The target was bacterial mannose-6-phosphate isomerase: MDRVEREARPWGGFEVLHEEAGFKVKRIEITPGERISLQLHRHRSEHWFVVLGEGLAITGNQETSVSPGASLDIGRNVKHRIENTGQCPLVFIEVQFGEVLDEGDLVRLEDDYGRAT

The starting antibody Fv, with each chain numbered sequentially, was: VH: EVQLVESGGGLVQPGGSLRLSCAASGFTETLYTDNWVRQAPGKGLEWVSWISYGGIRSYYADSVKGRFTISRDNAKNSLSLQMNSLRDEDTAVYYCARSIYSSLSYGMSVWGQGTTVTVSS VL: DIQMTQSPSSVSASVGDRVTITCRASQGINNFLAWYQQKPGKAPKFLIYAASNLQSGVPSRFSGSGSGTDFTLTISSLQPEDFATYYCLQEYGRESTFGGGTKVEIK

Backbone model:
Amino acid sequence: MDRVEREARPWGGFEVLHEEAGFKVKRIEITPGERISLQLHRHRSEHWFVVLGEGLAITGNQETSVSPGASLDIGRNVKHRIENTGQCPLVFIEVQFGEVLDEGDLVRLEDDYGRAT
Amino acid sequence: EVQLVESGGGLVQPGGSLRLSCAASGFTETLYTDNWVRQAPGKGLEWVSWISYGGIRSYYADSVKGRFTISRDNAKNSLSLQMNSLRDEDTAVYYCARSIYSSLSYGMSVWGQGTTVTVSS
Amino acid sequence: DIQMTQSPSSVSASVGDRVTITCRASQGINNFLAWYQQKPGKAPKFLIYAASNLQSGVPSRFSGSGSGTDFTLTISSLQPEDFATYYCLQEYGRESTFGGGTKVEIK
Repeated sequence: MDRVEREARPWGGFEVLHEEAGFKVKRIEITPGERISLQLHRHRSEHWFVVLGEGLAITGNQETSVSPGASLDIGRNVKHRIENTGQCPLVFIEVQFGEVLDEGDLVRLEDDYGRAT
Repeated sequence: EVQLVESGGGLVQPGGSLRLSCAASGFTETLYTDNWVRQAPGKGLEWVSWISYGGIRSYYADSVKGRFTISRDNAKNSLSLQMNSLRDEDTAVYYCARSIYSSLSYGMSVWGQGTTVTVSS
Repeated sequence: DIQMTQSPSSVSASVGDRVTITCRASQGINNFLAWYQQKPGKAPKFLIYAASNLQSGVPSRFSGSGSGTDFTLTISSLQPEDFATYYCLQEYGRESTFGGGTKVEIK
């Protein structure tokens, strides 16, 4: 089994830690003061567990401050975003589950880097 | 070789304004934040402000909040600090410093040599 | 904001001595604590990140420890080039805070 494939993004990057039919596990790292796009997924749900840093998460219409030990559940078609509001790396584990787990199952609603469709 | 160079320091009267600049060169990464840190004569270091790479977040020390504005122009590789309503206690050497996140280490690893601001009547 | 209390404010020591500098945070900051060295007339030099990790090129006589609220920088055998002022910096919150500094004088 390959160890880890890291993918760079304008806000940081991520590594796929494990993938098999029905679920995928990612380690996501966000640089201080950056945030992922406000997005949703048509065909998967996600669980986020914060392991390092401080942030502000959006799930649906709720804003939640997060810190190590915090967790969030994100359903299909639920808009979500997380911002690193601290001055150290924000790291969380994302467990994706559902029938479609490829990175193309993504609808960007707002994006700081001009990638929204 | 990576380098940060400050400019724009000088002598100014209380209540005046001054704009500091920091020119960055030799950097290839885009995962960083930029900081202003100052040091009054004979005193310790004081963190002043920082700004994210994308510019969507900036924070300030309470001592300068509402008077100083940090900004960046990524097309010009420059960082600025607009200082308004200057006070005697703002007299310091002002450093720009870059925190880089593209390696195992992180923190303000690159510093300029500083530019001096003197606020005196 | 998070206050950093650094002690001692100064120390005189001989070459070869073990020097210990402490910082205490007003609230838990996990391991988000850095150490900097500054020599007169120079910009600060980055020594230690995440409480205990030495930056590349820093001599192994420097070590950092601690987590939560109490942190320590140790120089195991003081050298003449270690004459400097040392600062801790918390990087946990939205605003960073330096400790007051510790001046290390070689006697």

Every structure and binding outcome here came from a computed prediction, and none was measured.

## Design 1: heavy-chain L31→H and light-chain R94→Q

Against the starting Fv, heavy-chain L31→H with light-chain R94→Q likely won on predicted binding. The start could not be placed reliably on the target, but this design could. In CDR-H1, H31 hydrogen-bonded to the backbone of target R9 and G12 and rested against G12, while Q94 in CDR-L3 only grazed target T85 and Q87. The swaps came together, so neither could take the credit alone. Both were kept in the parent, meaning the best design so far.

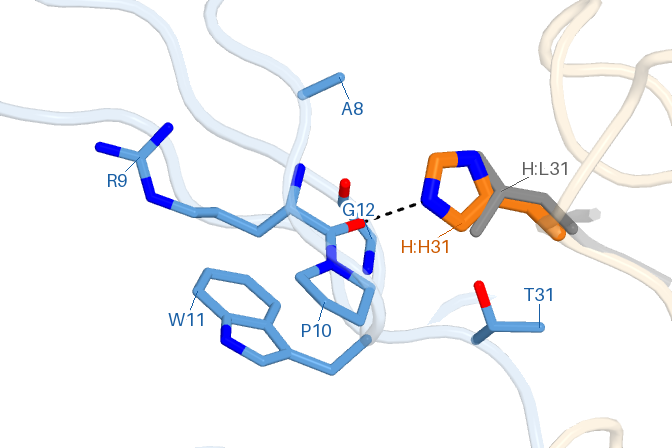
Heavy-chain L31→H near target R9, P10, W11 and G12, with the old side chain gray, the new one orange and target residues blue. In every panel, a dashed line is a polar contact in that particular model; some don't hold up in repeat predictions, and the text doesn't count them.

## Design 2: heavy-chain S52→L

In the heavy-chain S52→L variant, the modelled interaction was greatly weakened. The small CDR-H2 serine had sat against target G33, and with leucine there was no dependable pose. A glycine lets a partner come very close to the backbone, so there was probably little room for a larger side chain.

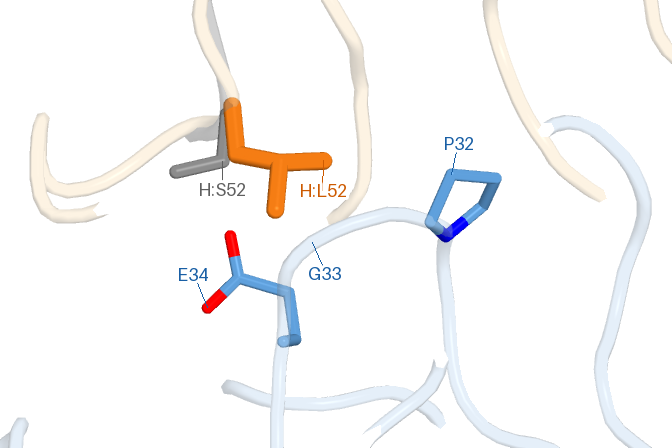
Heavy-chain S52→L, laid onto the earlier design's pose, beside target P32, G33 and E34.

## Design 3: heavy-chain W50→H

As a result of heavy-chain W50→H, much predicted affinity was lost. The CDR-H2 tryptophan had covered target P32, G33 and Q87, spanning two loops. With histidine the placement became uncertain, plausibly because the smaller, more polar ring could not cover the same surface.

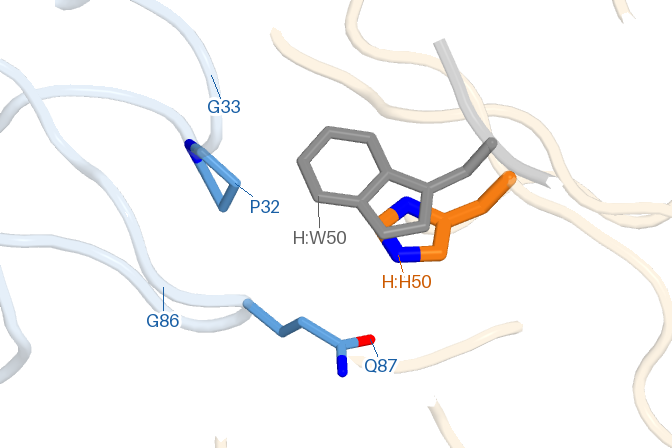
Heavy-chain W50→H with target P32, G33, G86 and Q87.

## Design 4: light-chain E95→T

Following light-chain E95→T, predicted affinity rose sharply over the parent's. Both residues hydrogen-bonded to target Q87 through their backbone, but light-chain E91 now added a backbone bond to Q87 as well. The shorter, uncharged, branched threonine may have helped CDR-L3 settle around that glutamine. This became the parent.

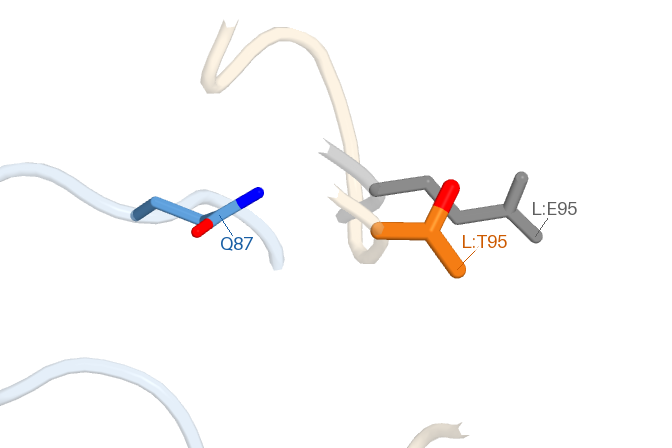
Light-chain E95→T beside target Q87.

## Design 5: heavy-chain S52→R and light-chain F32→I

With heavy-chain S52→R and light-chain F32→I, computed binding suffered. R52 kept the contact with target G33, added P32 and hydrogen-bonded to the G86 backbone. In CDR-L1, I32 touched target L52 as well as the original partner, C88. However, the pose shifted, and heavy-chain H31 traded target R9 and G12 for E34. Making room for arginine may have forced that move, though the two swaps were not separated.

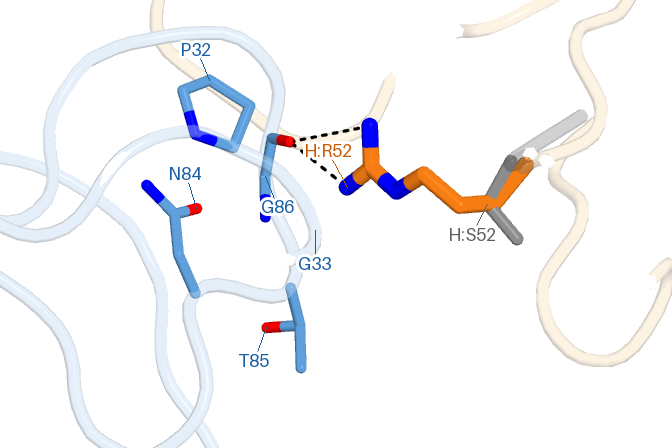
Heavy-chain S52→R near target P32, G33 and G86, with the old binder laid onto the new pose.

## Design 6: heavy-chain L104→W and light-chain Q94→T

For this Fv, heavy-chain L104→W with light-chain Q94→T severely hindered predicted binding. L104 in CDR-H3 had leaned on target P89, whereas tryptophan lay against the strand residues R27, L52 and V91. T94, like Q94, hardly met target T85 and Q87. The large ring may have been a poor fit despite its new contacts, but either swap could have been responsible.

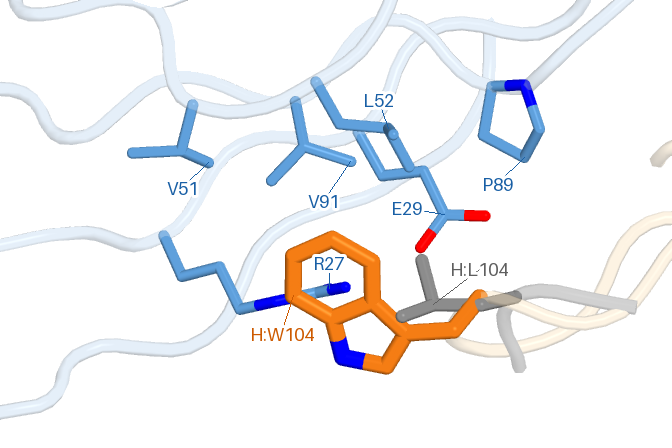
Heavy-chain L104→W among target R27, L52, P89 and V91.

## Design 7: heavy-chain Y53→R

Against the parent, heavy-chain Y53→R likely lost on predicted binding. This CDR-H2 position kept its backbone hydrogen bond to target E34, and arginine added a bond to the target P10 backbone. Those contacts did not explain the decline.

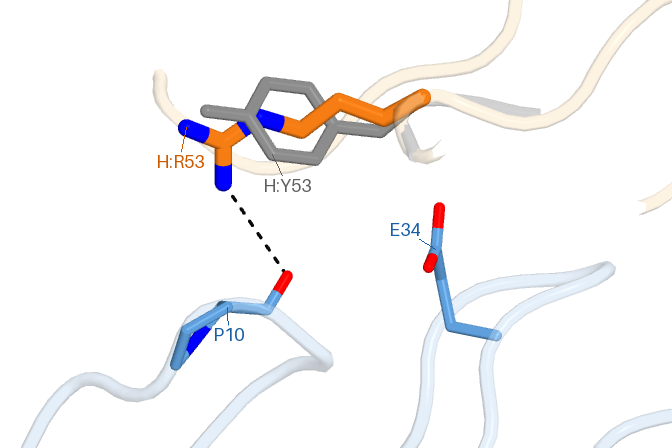
Heavy-chain Y53→R with target P10 and E34.

## Design 8: light-chain S96→I

In the light-chain S96→I variant, the computed interaction was much weaker. The CDR-L3 serine had hydrogen-bonded to target Q87, and the variant had no reliable placement. Isoleucine lacks a hydroxyl and is bulkier, so it probably removed a polar partner for Q87 and may have crowded it too.

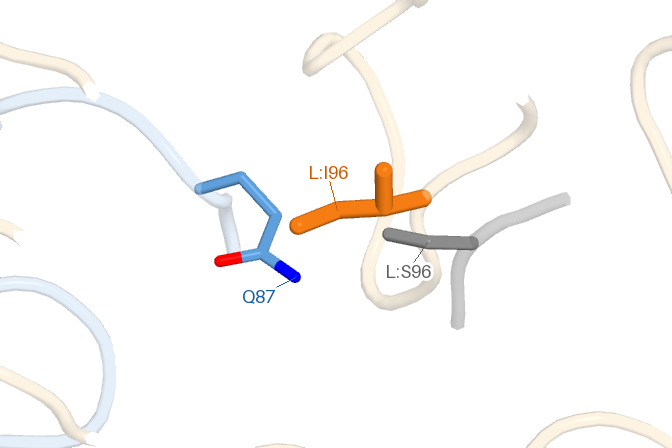
Light-chain S96→I next to target Q87.

## Design 9: heavy-chain G54→S

Heavy-chain G54→S brought a gain in predicted affinity. Glycine had offered only a backbone hydrogen bond to target E34. Serine kept it, added a side-chain bond to E34 and touched target Y113. A hydroxyl is a good donor for a carboxylate, and this one seemed small enough to fit without disturbing CDR-H2. The swap was carried forward into the new parent.

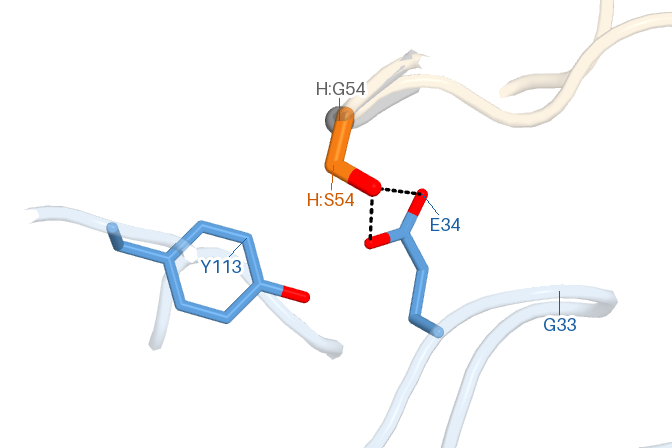
Heavy-chain G54→S with target G33, E34 and Y113.

## Design 10: heavy-chain Y32→W and Y106→F

With heavy-chain Y32→W and Y106→F, modelled binding suffered badly. Position 32 in CDR-H1 only brushed target T31 either way. In CDR-H3, Y106 had covered target C88 and P89, while F106 kept only P89. New contacts appeared around CDR-H2, but heavy-chain S54 left target Y113, and light-chain E91 no longer lay against target Q87. The lost packing may have mattered, though neither swap could be blamed individually.

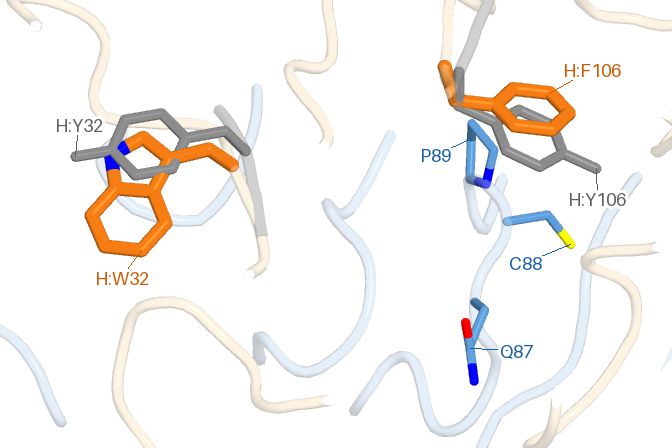
Heavy-chain Y106→F and Y32→W, shown with target Q87, C88 and P89.

## Design 11: heavy-chain W50→Y and light-chain E91→N

Heavy-chain W50→Y with light-chain E91→N strongly hindered predicted binding. Tyrosine retained tryptophan's contacts with target P32 and Q87 and added hydrogen bonds to the P32 and G33 backbone. In CDR-L3, however, N91 lost the backbone bond and close fit that E91 had with target Q87, and light-chain G93 lost its bond to Q87 too. A looser hold on that glutamine was a plausible cause, but the pair left each swap's share unresolved.

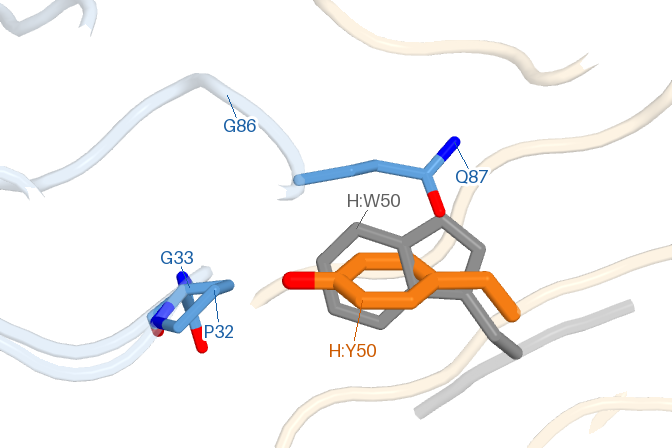
Heavy-chain W50→Y against target P32, G33, G86 and Q87.

## Design 12: light-chain Q94→H

Following light-chain Q94→H, expected affinity fell far below the parent's. Glutamine had only skimmed target T85 and Q87. Histidine hydrogen-bonded to the T85 backbone and used its own backbone to bond to Q87. The contacts gave no reason for the loss, a reminder that extra hydrogen bonds need not make a better design.

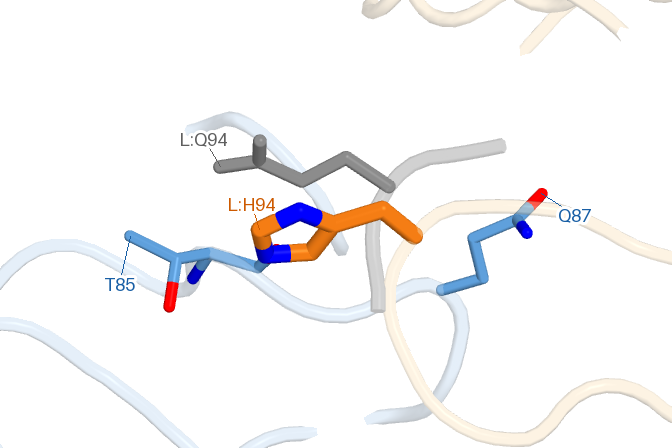
Light-chain Q94→H beside target T85 and Q87.

## Design 13: heavy-chain W50→S

With heavy-chain W50→S, predicted binding suffered heavily. Serine hydrogen-bonded to target Q87 but gave up the ring's packing against P32 and Q87. Heavy-chain R57 and Y59 picked up contacts, while heavy-chain S54 and L104 lost theirs with target Y113 and P89, respectively. As with histidine, a smaller polar residue seemed unable to stand in for the broad indole.

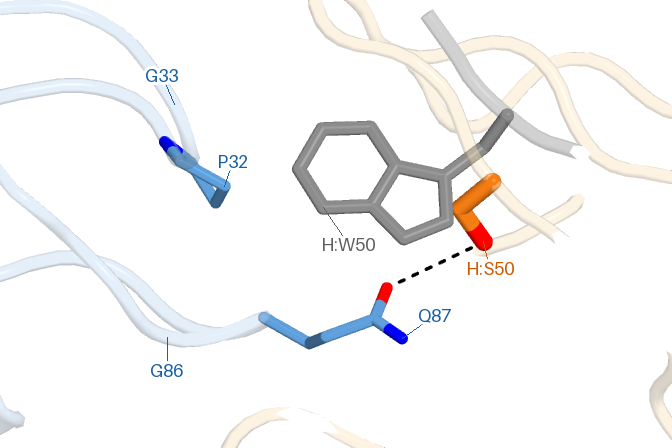
Heavy-chain W50→S near target P32, G33, G86 and Q87.

## Design 14: light-chain Q94→V

Light-chain Q94→V was roughly neutral for predicted binding. Valine, like glutamine, made only glancing contact with target T85 and Q87, so the amide apparently contributed little. The histidine result still argued against treating this position as freely changeable. The parent kept Q94.

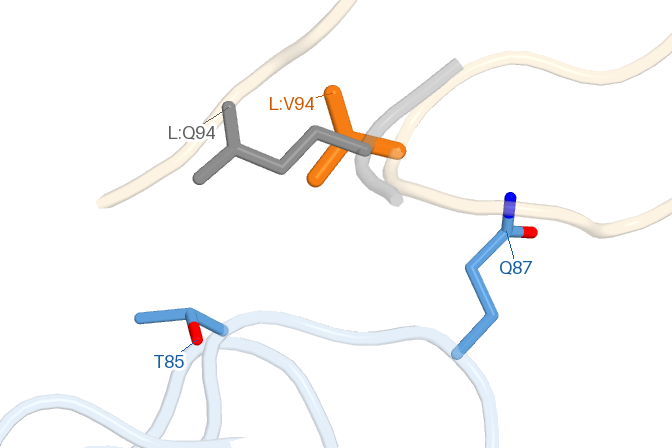
Light-chain Q94→V with target T85 and Q87.

## Design 15: heavy-chain H31→N

Against the parent, heavy-chain H31→N likely tied on predicted binding. Asparagine gave up the bonds to the backbone of target R9 and G12 and just grazed target T31, and CDR-H3 also lost some contact. Meanwhile, heavy-chain T30 bonded to the target P10 backbone and heavy-chain T33 met target P32, which may have compensated. H31 stayed, although its particular bonds appeared replaceable.

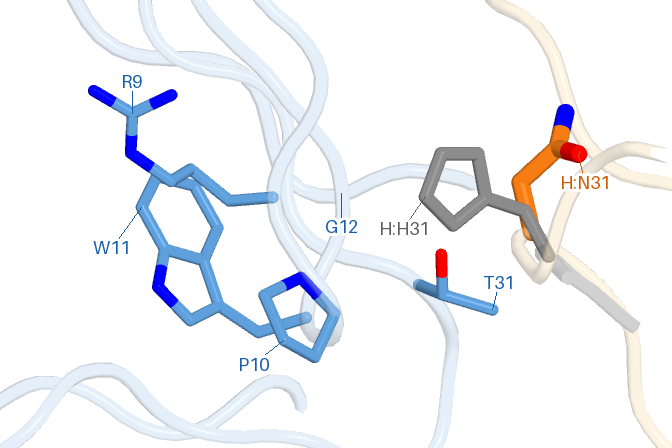
Heavy-chain H31→N near target R9, P10, G12 and T31.

## Design 16: heavy-chain I56→P

In the heavy-chain I56→P variant, the modelled interaction was severely weakened. Isoleucine had lain against target R35 and D112, whereas proline made no consistent contact. Even charged residues offer carbon surface for packing. Proline probably cost that packing, and its restricted backbone may also have strained CDR-H2.

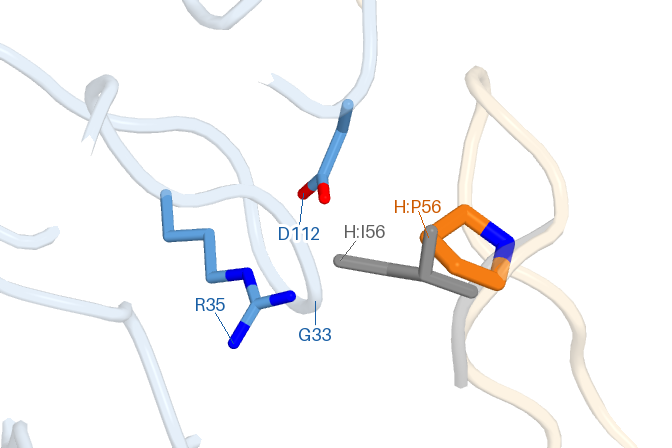
Heavy-chain I56→P with target G33, R35 and D112.

## Design 17: heavy-chain Y106→D

As a result of heavy-chain Y106→D, a great deal of predicted affinity was lost. Tyrosine had covered target C88 and P89, but aspartate scarcely reached P89. Heavy-chain L104 also came away from P89, while CDR-H2 gained some contacts and lost others. A short, charged side chain was presumably a poor match for this largely nonpolar patch.

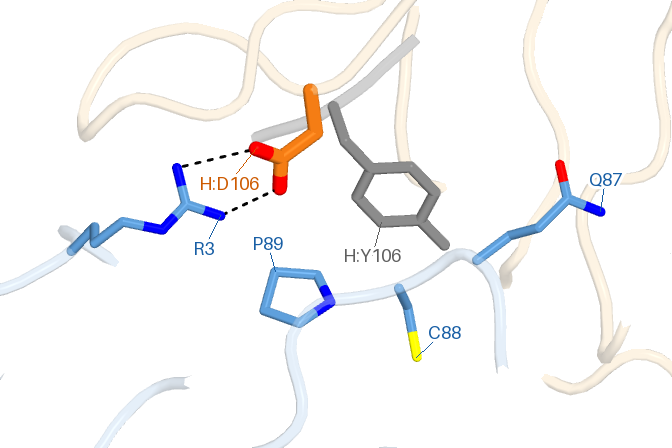
Heavy-chain Y106→D near target Q87, C88 and P89.

## The best design

Design 9 ranked highest, with predicted binding far better than the start's and a confidently modelled interface. It carried heavy-chain L31→H and G54→S, plus light-chain R94→Q and E95→T.

Its sequence was: VH: EVQLVESGGGLVQPGGSLRLSCAASGFTETHYTDNWVRQAPGKGLEWVSWISYSGIRSYYADSVKGRFTISRDNAKNSLSLQMNSLRDEDTAVYYCARSIYSSLSYGMSVWGQGTTVTVSS VL: DIQMTQSPSSVSASVGDRVTITCRASQGINNFLAWYQQKPGKAPKFLIYAASNLQSGVPSRFSGSGSGTDFTLTISSLQPEDFATYYCLQEYGQTSTFGGGTKVEIK

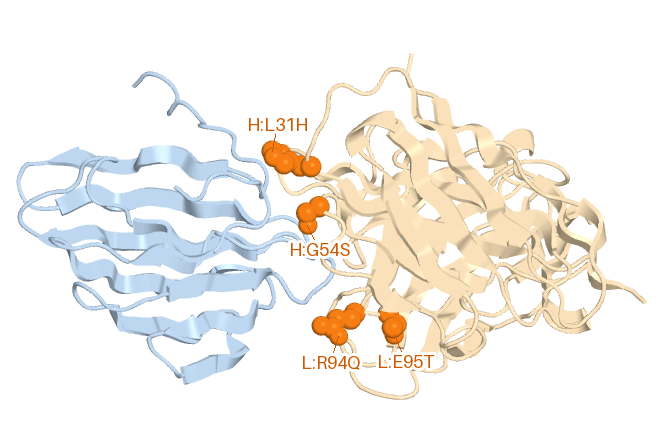
The whole final complex, with the target pale blue, the binder pale orange and the side chains that differ from the start as orange spheres.

## What this target wanted

The predictions favored a binder that held two target loops, T31 to R35 and T85 to P89. Heavy-chain W50 bridged them with a broad aromatic face. Heavy-chain Y101 also spanned both, though it was never varied. Target C88 and P89 were covered by aromatic and hydrophobic side chains, including heavy-chain Y106 and L104 and light-chain F32, with the clearest evidence for Y106.

Along the first loop, the models preferred small residues close in: heavy-chain S52 against target G33, and heavy-chain S54 offering a hydroxyl to target E34. Beside these they favored tyrosine over arginine at heavy-chain 53, and a hydrophobic isoleucine at heavy-chain 56 against target R35 and D112.

On the second loop, target Q87 was surrounded by hydrogen bonds from the backbone of light-chain E91, G93 and T95 and the hydroxyl of light-chain S96. Threonine was much preferred to glutamate at light-chain 95. There was some latitude at heavy-chain 31, which accepted asparagine, and at light-chain 94, which accepted valine but not histidine.

The predictions argued against bulk at heavy-chain 52 or light-chain 96, smaller polar replacements for heavy-chain W50 or Y106, and proline at heavy-chain 56. Several losing designs gained hydrogen bonds, so a new bond alone was a poor guide. The single swaps that came out ahead both put in a small hydroxyl-bearing residue and kept the backbone bond already there.